Client: The target is an HTH MarR-type domain-containing protein from Pseudomonadota: MRSNVARKQQEPKSASSPASRPYRIEEQVGYLLRRAHQRASAIFQVSIGDPNITPTQYSSMVKLNEYTELSQNLLGRLVGMDKATMQGVVRRLKERGLVDSRPDPGDARRTLLSLTTEGQRLVNKLLINGPAVSRETMKPLTAQEQRQLLDLLSKIA

The starting design is a 64-residue minibinder: MTLQEKMEKFYEKFMALLEDDDDDDDFFDALEEMFGDDFEDLDDAWDAFLDWLRENGYDYYPDY

Where do they meet?

Consultant: The site spans the target's T54 to Q57, S71 to N73, a largely helical stretch from D82 to R92, and A108 to T111, mostly loop. It is rich in positive charge. The binder brings an acidic loop, D20 to D26, parts of three helices, and a tail ending at Y64. All structures and binding outcomes here are computed, not measured. Each step makes mutations in the binder and is compared with the incumbent, the best design so far.

Client: With D24N, in the acidic loop, is the binder predicted to become less sticky?

Consultant: No, much stickier, and this becomes the incumbent. D24 lay against target R109, bonded backbone to backbone. N24 instead hydrogen-bonds to target T111 and the backbone of A108. Binder D21 and D23 lose hydrogen bonds to N73 but gain salt bridges to R109 and R110 respectively. Asparagine can donate hydrogen bonds where charged aspartate cannot, which may settle the whole loop.

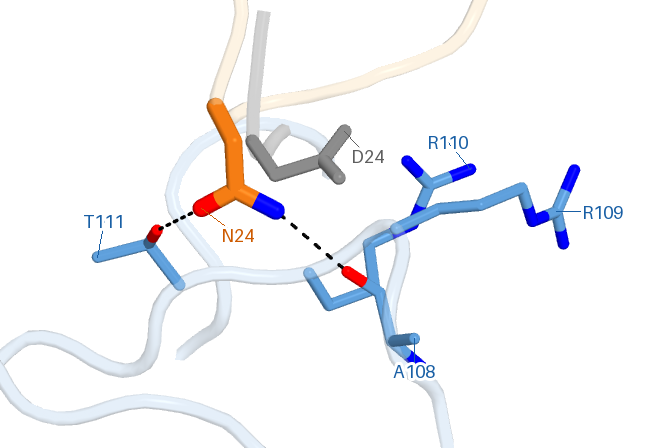
D24N beside target A108 to T111, with the old side chain gray, the new one orange and target residues blue. These views use one predicted model apiece and draw its polar contacts as dashes; the text goes by what most predictions agree on, which may be fewer bonds.

Client: What does D25A, next door, do to predicted affinity?

Consultant: It leaves it about where it was, so the incumbent stays. The salt bridge to target K83 goes, but A25 reaches both K83 and Q87 through its backbone. The charge seems dispensable here.

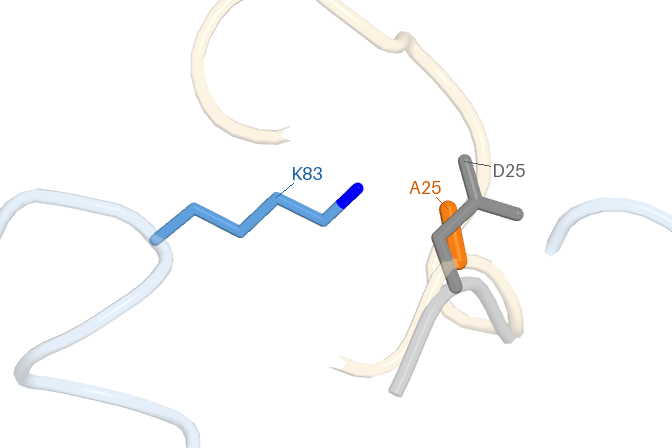
D25A beside target K83.

Client: Is the predicted effect of D23T, in the same loop, positive, negative or null?

Consultant: Strongly negative, and the variant cannot be placed reliably on the target. D23 nestles among target Q72, N73, R110 and T111, hydrogen-bonding to the backbone there and forming a salt bridge with R110. Neutral, branched threonine probably cannot replace that carboxylate.

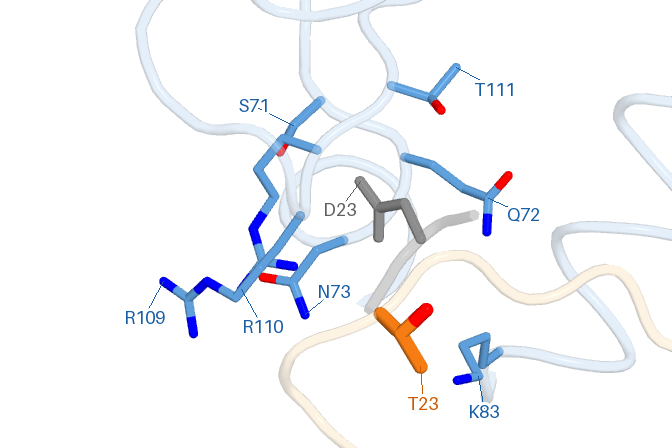
D23T laid onto the earlier design's pose, near target S71 to N73 and R109 to T111.

Client: Characterise the expected effect of F27V, in the second helix.

Consultant: Favourable: predicted binding improves, giving a new incumbent. F27 touched target K83, A84 and Q87. V27 keeps the A84 contact and the backbone hydrogen bond to Q87, while binder L18 now reaches A84 and D25 trades its K83 salt bridge for a backbone bond. The ring may have been bulkier than this spot needs.

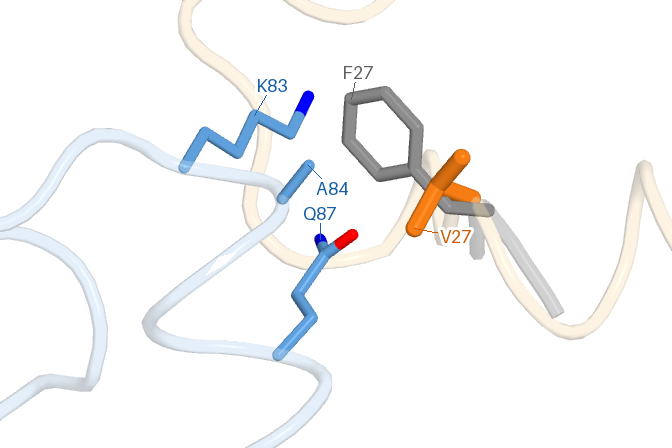
F27V beside target K83, A84 and Q87.

Client: Sort L42F, in the third helix, into a predicted bin: stronger binder, weaker binder or no change.

Consultant: Weaker binder, so it is dropped. Leucine and phenylalanine both rest against target R91, and the contacts do not explain the loss.

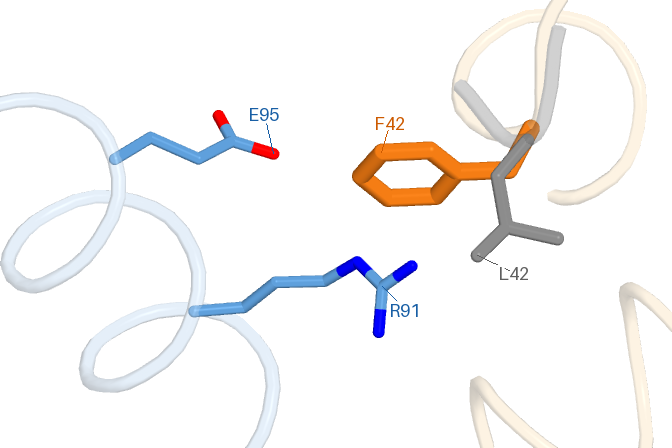
L42F near target R91 and E95.

Client: With D23E, back in the loop, is the binder modelled as less sticky?

Consultant: Yes, less sticky. Glutamate keeps the bonds to the target's backbone and adds hydrogen bonds to S71 and N73, but loses the R110 salt bridge and the snug contact with T111. The charge is the same, so the extra methylene probably misplaces it. D23 stays.

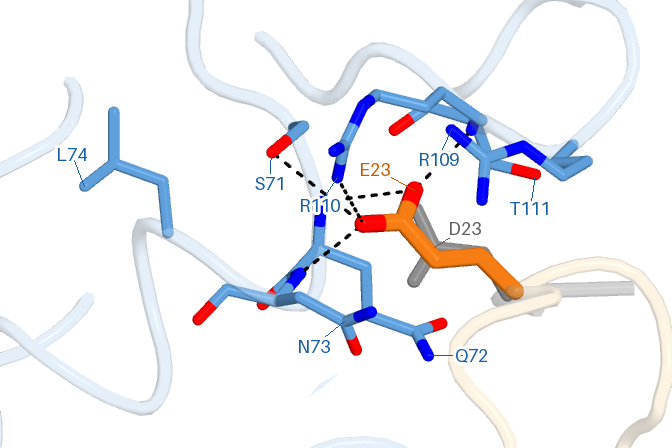
D23E among target S71 to L74 and R109 to T111.

Client: What does D25A do to predicted affinity now that V27 is present?

Consultant: Again it leaves it essentially alone, and is not kept. In this incumbent D25 already binds target K83 and Q87 only through its backbone, which alanine does equally well.

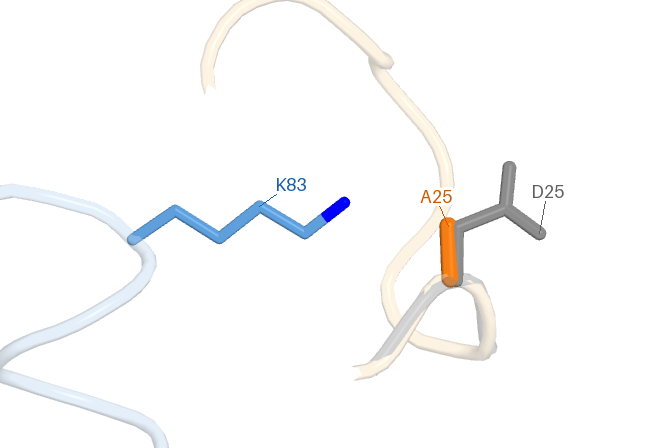
D25A beside target K83.

Client: Is the computed effect of E19G/D43W/D63F/Y64F positive, negative or null?

Consultant: Strongly negative, with no trustworthy binding arrangement. E19, in the first helix, had no lasting target contact, but D43, in the third, formed salt bridges with target R91 and R92. In the tail, D63 met T56, and Y64 lay across T85, G88, V89 and R92. Losing the bridges could matter, as could glycine loosening a helix, but no mutation can be singled out.

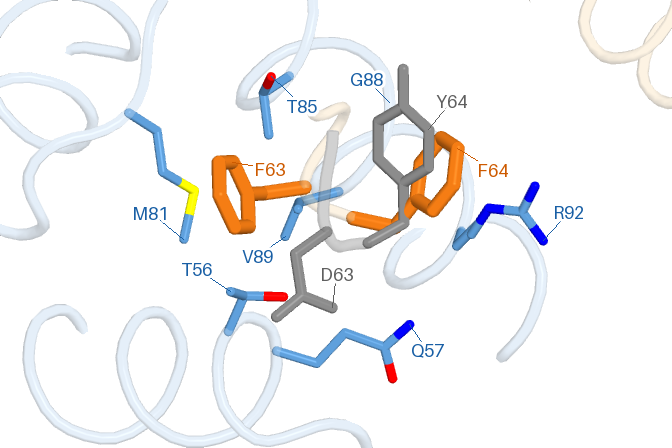
D63F and Y64F laid onto the earlier design's pose, near target T56, T85, G88 and R92.

Client: Characterise the expected effect of L17I/D23Y/E55R/Y60I.

Consultant: Very unfavourable: predicted binding suffers badly, and the placement is uncertain. L17, in the first helix, made a backbone bond to target K83, while E55, in the third, had no regular partner. Y60, in the tail, hydrogen-bonded to target D82 and T85, which isoleucine's side chain cannot do. Earlier steps make the loss of D23 a suspect, though this one does not isolate it.

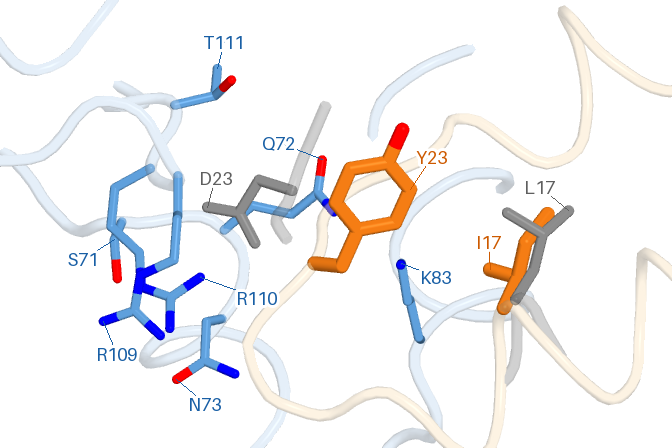
D23Y and L17I laid onto the earlier design's pose, near target Q72, N73, K83 and R110.

Client: Which predicted bin takes D22K, in the acidic loop: stronger, weaker or no change?

Consultant: A much weaker binder, with no dependable docking position. D22 lay against target R109 and made a backbone bond to K83. Lysine puts a positive charge between those positive neighbours, so repulsion is a likely cause.

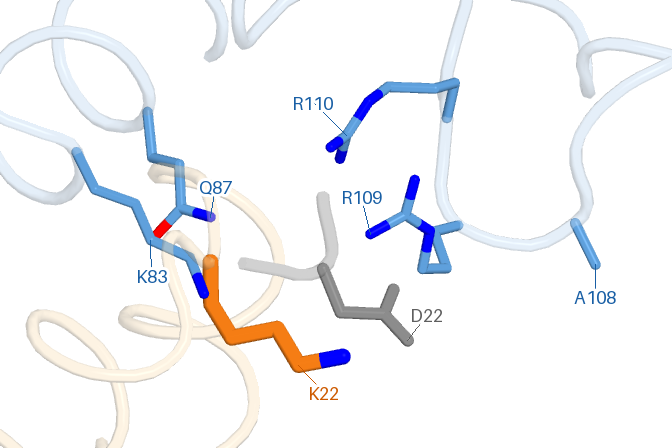
D22K laid onto the earlier design's pose, near target K83, R109 and R110.

Client: With D26N/V27A/F28W/L42V, is the binder predicted to become less sticky?

Consultant: No, about equally sticky, so the incumbent holds. N26, ending the loop, still touches target Q87, and A27 keeps valine's contacts. W28, in the second helix, covers Q87, G88 and R91 as phenylalanine did, adding a hydrogen bond to the A84 backbone. V42 only grazes R91. The set is tolerated, though gains and losses could be cancelling.

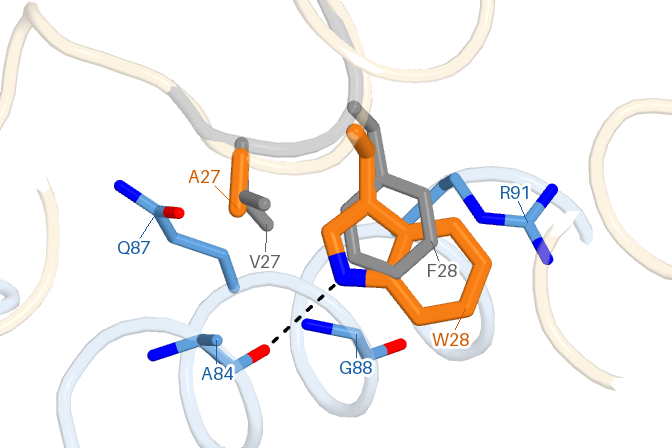
F28W and V27A beside target A84, Q87, G88 and R91.

Client: What does L18M/V27P/W46F/D63S do to predicted affinity?

Consultant: It reduces it sharply. M18, in the first helix, adds contact with target K83, and F46, in the third, sits closer against A84. But P27 loses the backbone bond to Q87, plausibly because proline has no amide hydrogen, and S63 leaves T56 for D82 and T85. Binder N24, D25 and Y60 also lose hydrogen bonds. The blame cannot be divided among the mutations.

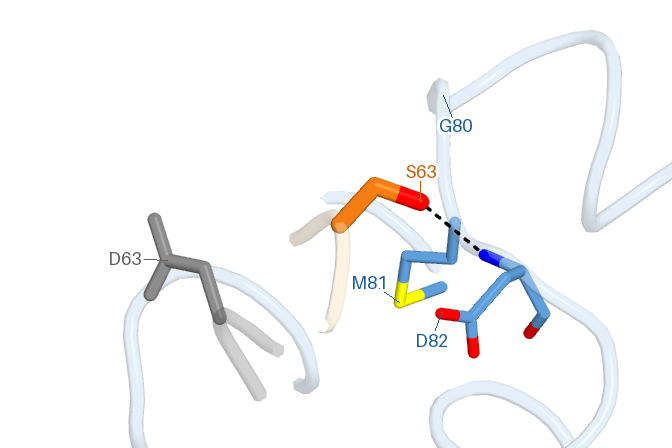
D63S near target G80, M81 and D82, with the old binder laid onto the new pose.

Client: Is the modelled effect of F28Y, in the second helix, positive, negative or null?

Consultant: Essentially null, so F28 stays. Tyrosine covers the same target residues, Q87, G88 and R91, and small contact changes elsewhere bring no net benefit. The ring appears to do the work, with little help from the hydroxyl.

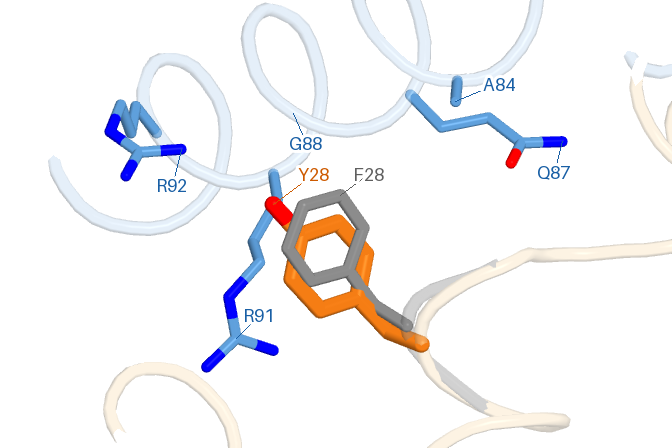
F28Y beside target Q87, G88 and R91.

Client: Characterise the expected effect of F28D.

Consultant: Very unfavourable: predicted binding falls steeply. D28 holds no lasting contact and the binder moves, with D23 and N24 losing contacts to target T111, and D26 to Q87. Glycine leaves an open patch at target G88 that a ring can cover. A small, charged side chain presumably cannot, even with R91 nearby.

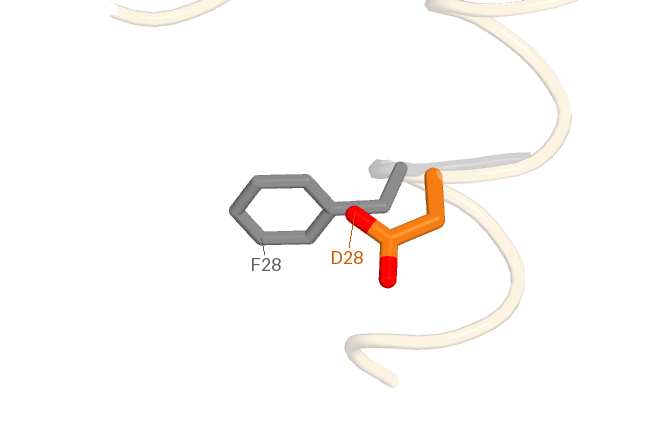
F28D with the old binder laid onto the new pose, and no target residue close enough to be drawn.

Client: Sort D20S/D26N/V27A/Y64Q by prediction: stronger, weaker or no change.

Consultant: No appreciable change, and the incumbent stands. In the loop, S20 keeps the backbone bond to target K83 and N26 still meets Q87. A27 keeps its Q87 bond but leaves A84. Q64 gives up tyrosine's contacts with T85, G88 and V89, while hydrogen-bonding to Q57 and R92. Polar contacts may be compensating for the lost ring.

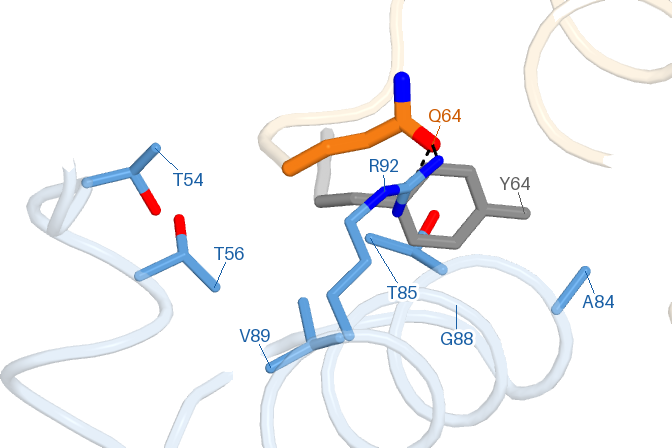
Y64Q near target T56, T85, G88, V89 and R92.

Client: With E55Y, in the third helix, is the binder expected to become less sticky?

Consultant: No, about equally sticky, and it is not kept. Neither side chain engages the target consistently, which probably explains the indifference.

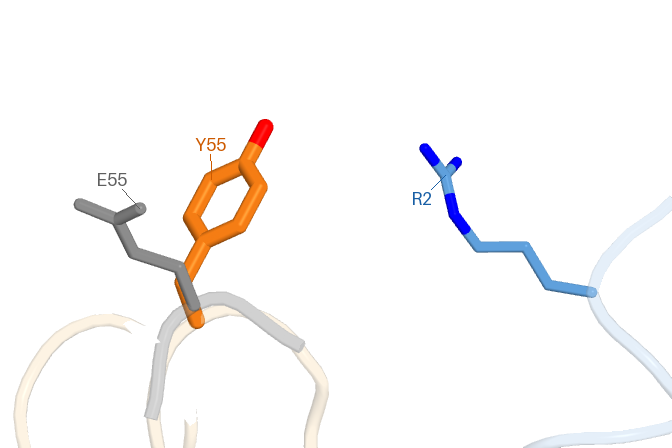
E55Y with target R2.

Client: What does D25A/E32K/W46F/D59E do to predicted affinity?

Consultant: It raises it, and all four mutations enter the incumbent. A25 keeps the backbone bonds to target K83 and Q87, and F46, like tryptophan, only brushes A84. K32, in the second helix, and E59, in the tail, make no persistent contact. Binder Y64 gains backbone bonds to Q57 and R92, while D23 and N24 lose contacts with T111, and Y60 with T85. The contacts give no clear reason for the gain. D25A alone was neutral, and none of the others is isolated.

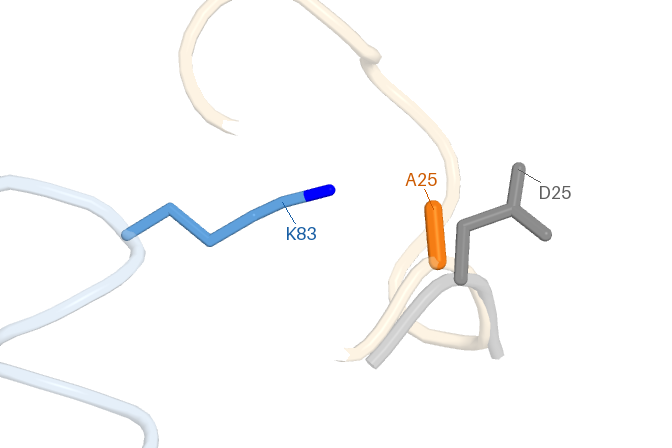
D25A beside target K83.

Client: Is the predicted effect of D23Y by itself positive, negative or null?

Consultant: Strongly negative, so D23 remains. Tyrosine lies against target Q72, N73 and K83, but loses the R110 salt bridge and the bonds to the N73 and T111 backbone. Binder D21 also loses its bridge to R110, and D63 leaves T56. A large neutral ring seems ill suited to a niche that takes a compact anion.

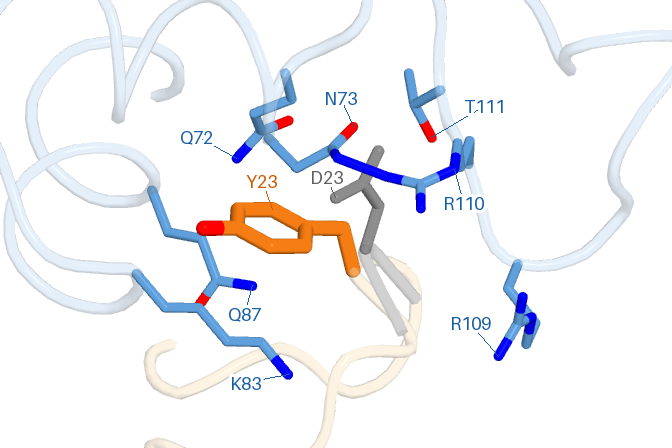
D23Y near target Q72, N73, K83 and R110.

Client: Characterise the expected effect of D23T/F28M/Y60E/D63Q.

Consultant: Very unfavourable: predicted binding drops heavily, and no convincing complex emerges. The set removes the carboxylate by target R110 and the ring over G88, puts a negative charge where Y60 met target D82, and alters the residue at T56. D23T was very damaging alone in an earlier incumbent and may suffice here, but the shares are unknown.

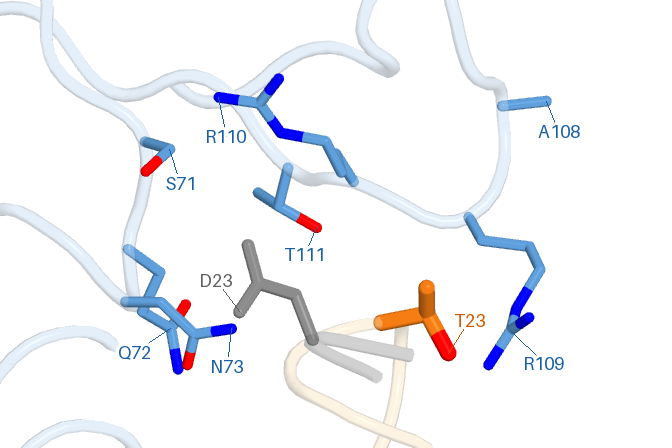
D23T near target S71 to N73 and A108 to T111.

Client: Which design comes out best overall?

Consultant: The one carrying D24N/D25A/F27V/E32K/W46F/D59E. It is predicted to bind far better than the start, with a confidently modelled interface. Its sequence is: MTLQEKMEKFYEKFMALLEDDDDNADVFDALKEMFGDDFEDLDDAFDAFLDWLRENGYEYYPDY

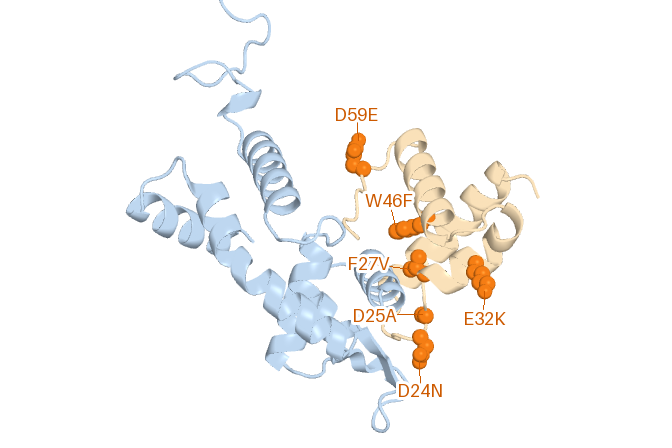
The whole final complex, with the target pale blue, the binder pale orange and side chains that differ from the start as orange spheres.

Client: What does this target want from a binder?

Consultant: The predictions favour an acidic loop fitted against the target's N73, K83 and R109 to T111. Binder position 23 needs aspartate, since threonine, glutamate and tyrosine all do worse. D21 supplies salt bridges to R109 and R110, and position 22 favours aspartate over lysine. Yet acid is not needed throughout: 24 prefers asparagine, which bonds to the A108 backbone, and 25 accepts alanine.

Against the target's A84 to R92 helix, the predictions favour a compact side chain such as valine at binder position 27 and an aromatic ring at 28. Leucine does better than phenylalanine at 42. Binder D43 pairs with R91 and R92, Y60 with D82, and D63 with T56, though these were changed only in groups, so their individual worth is uncertain. Y64 reaches Q57 and R92, but glutamine is tolerated there in one combination.

The clearest things to avoid are replacing D23, putting a positive charge at 22, and trading the ring at 28 for a small acid.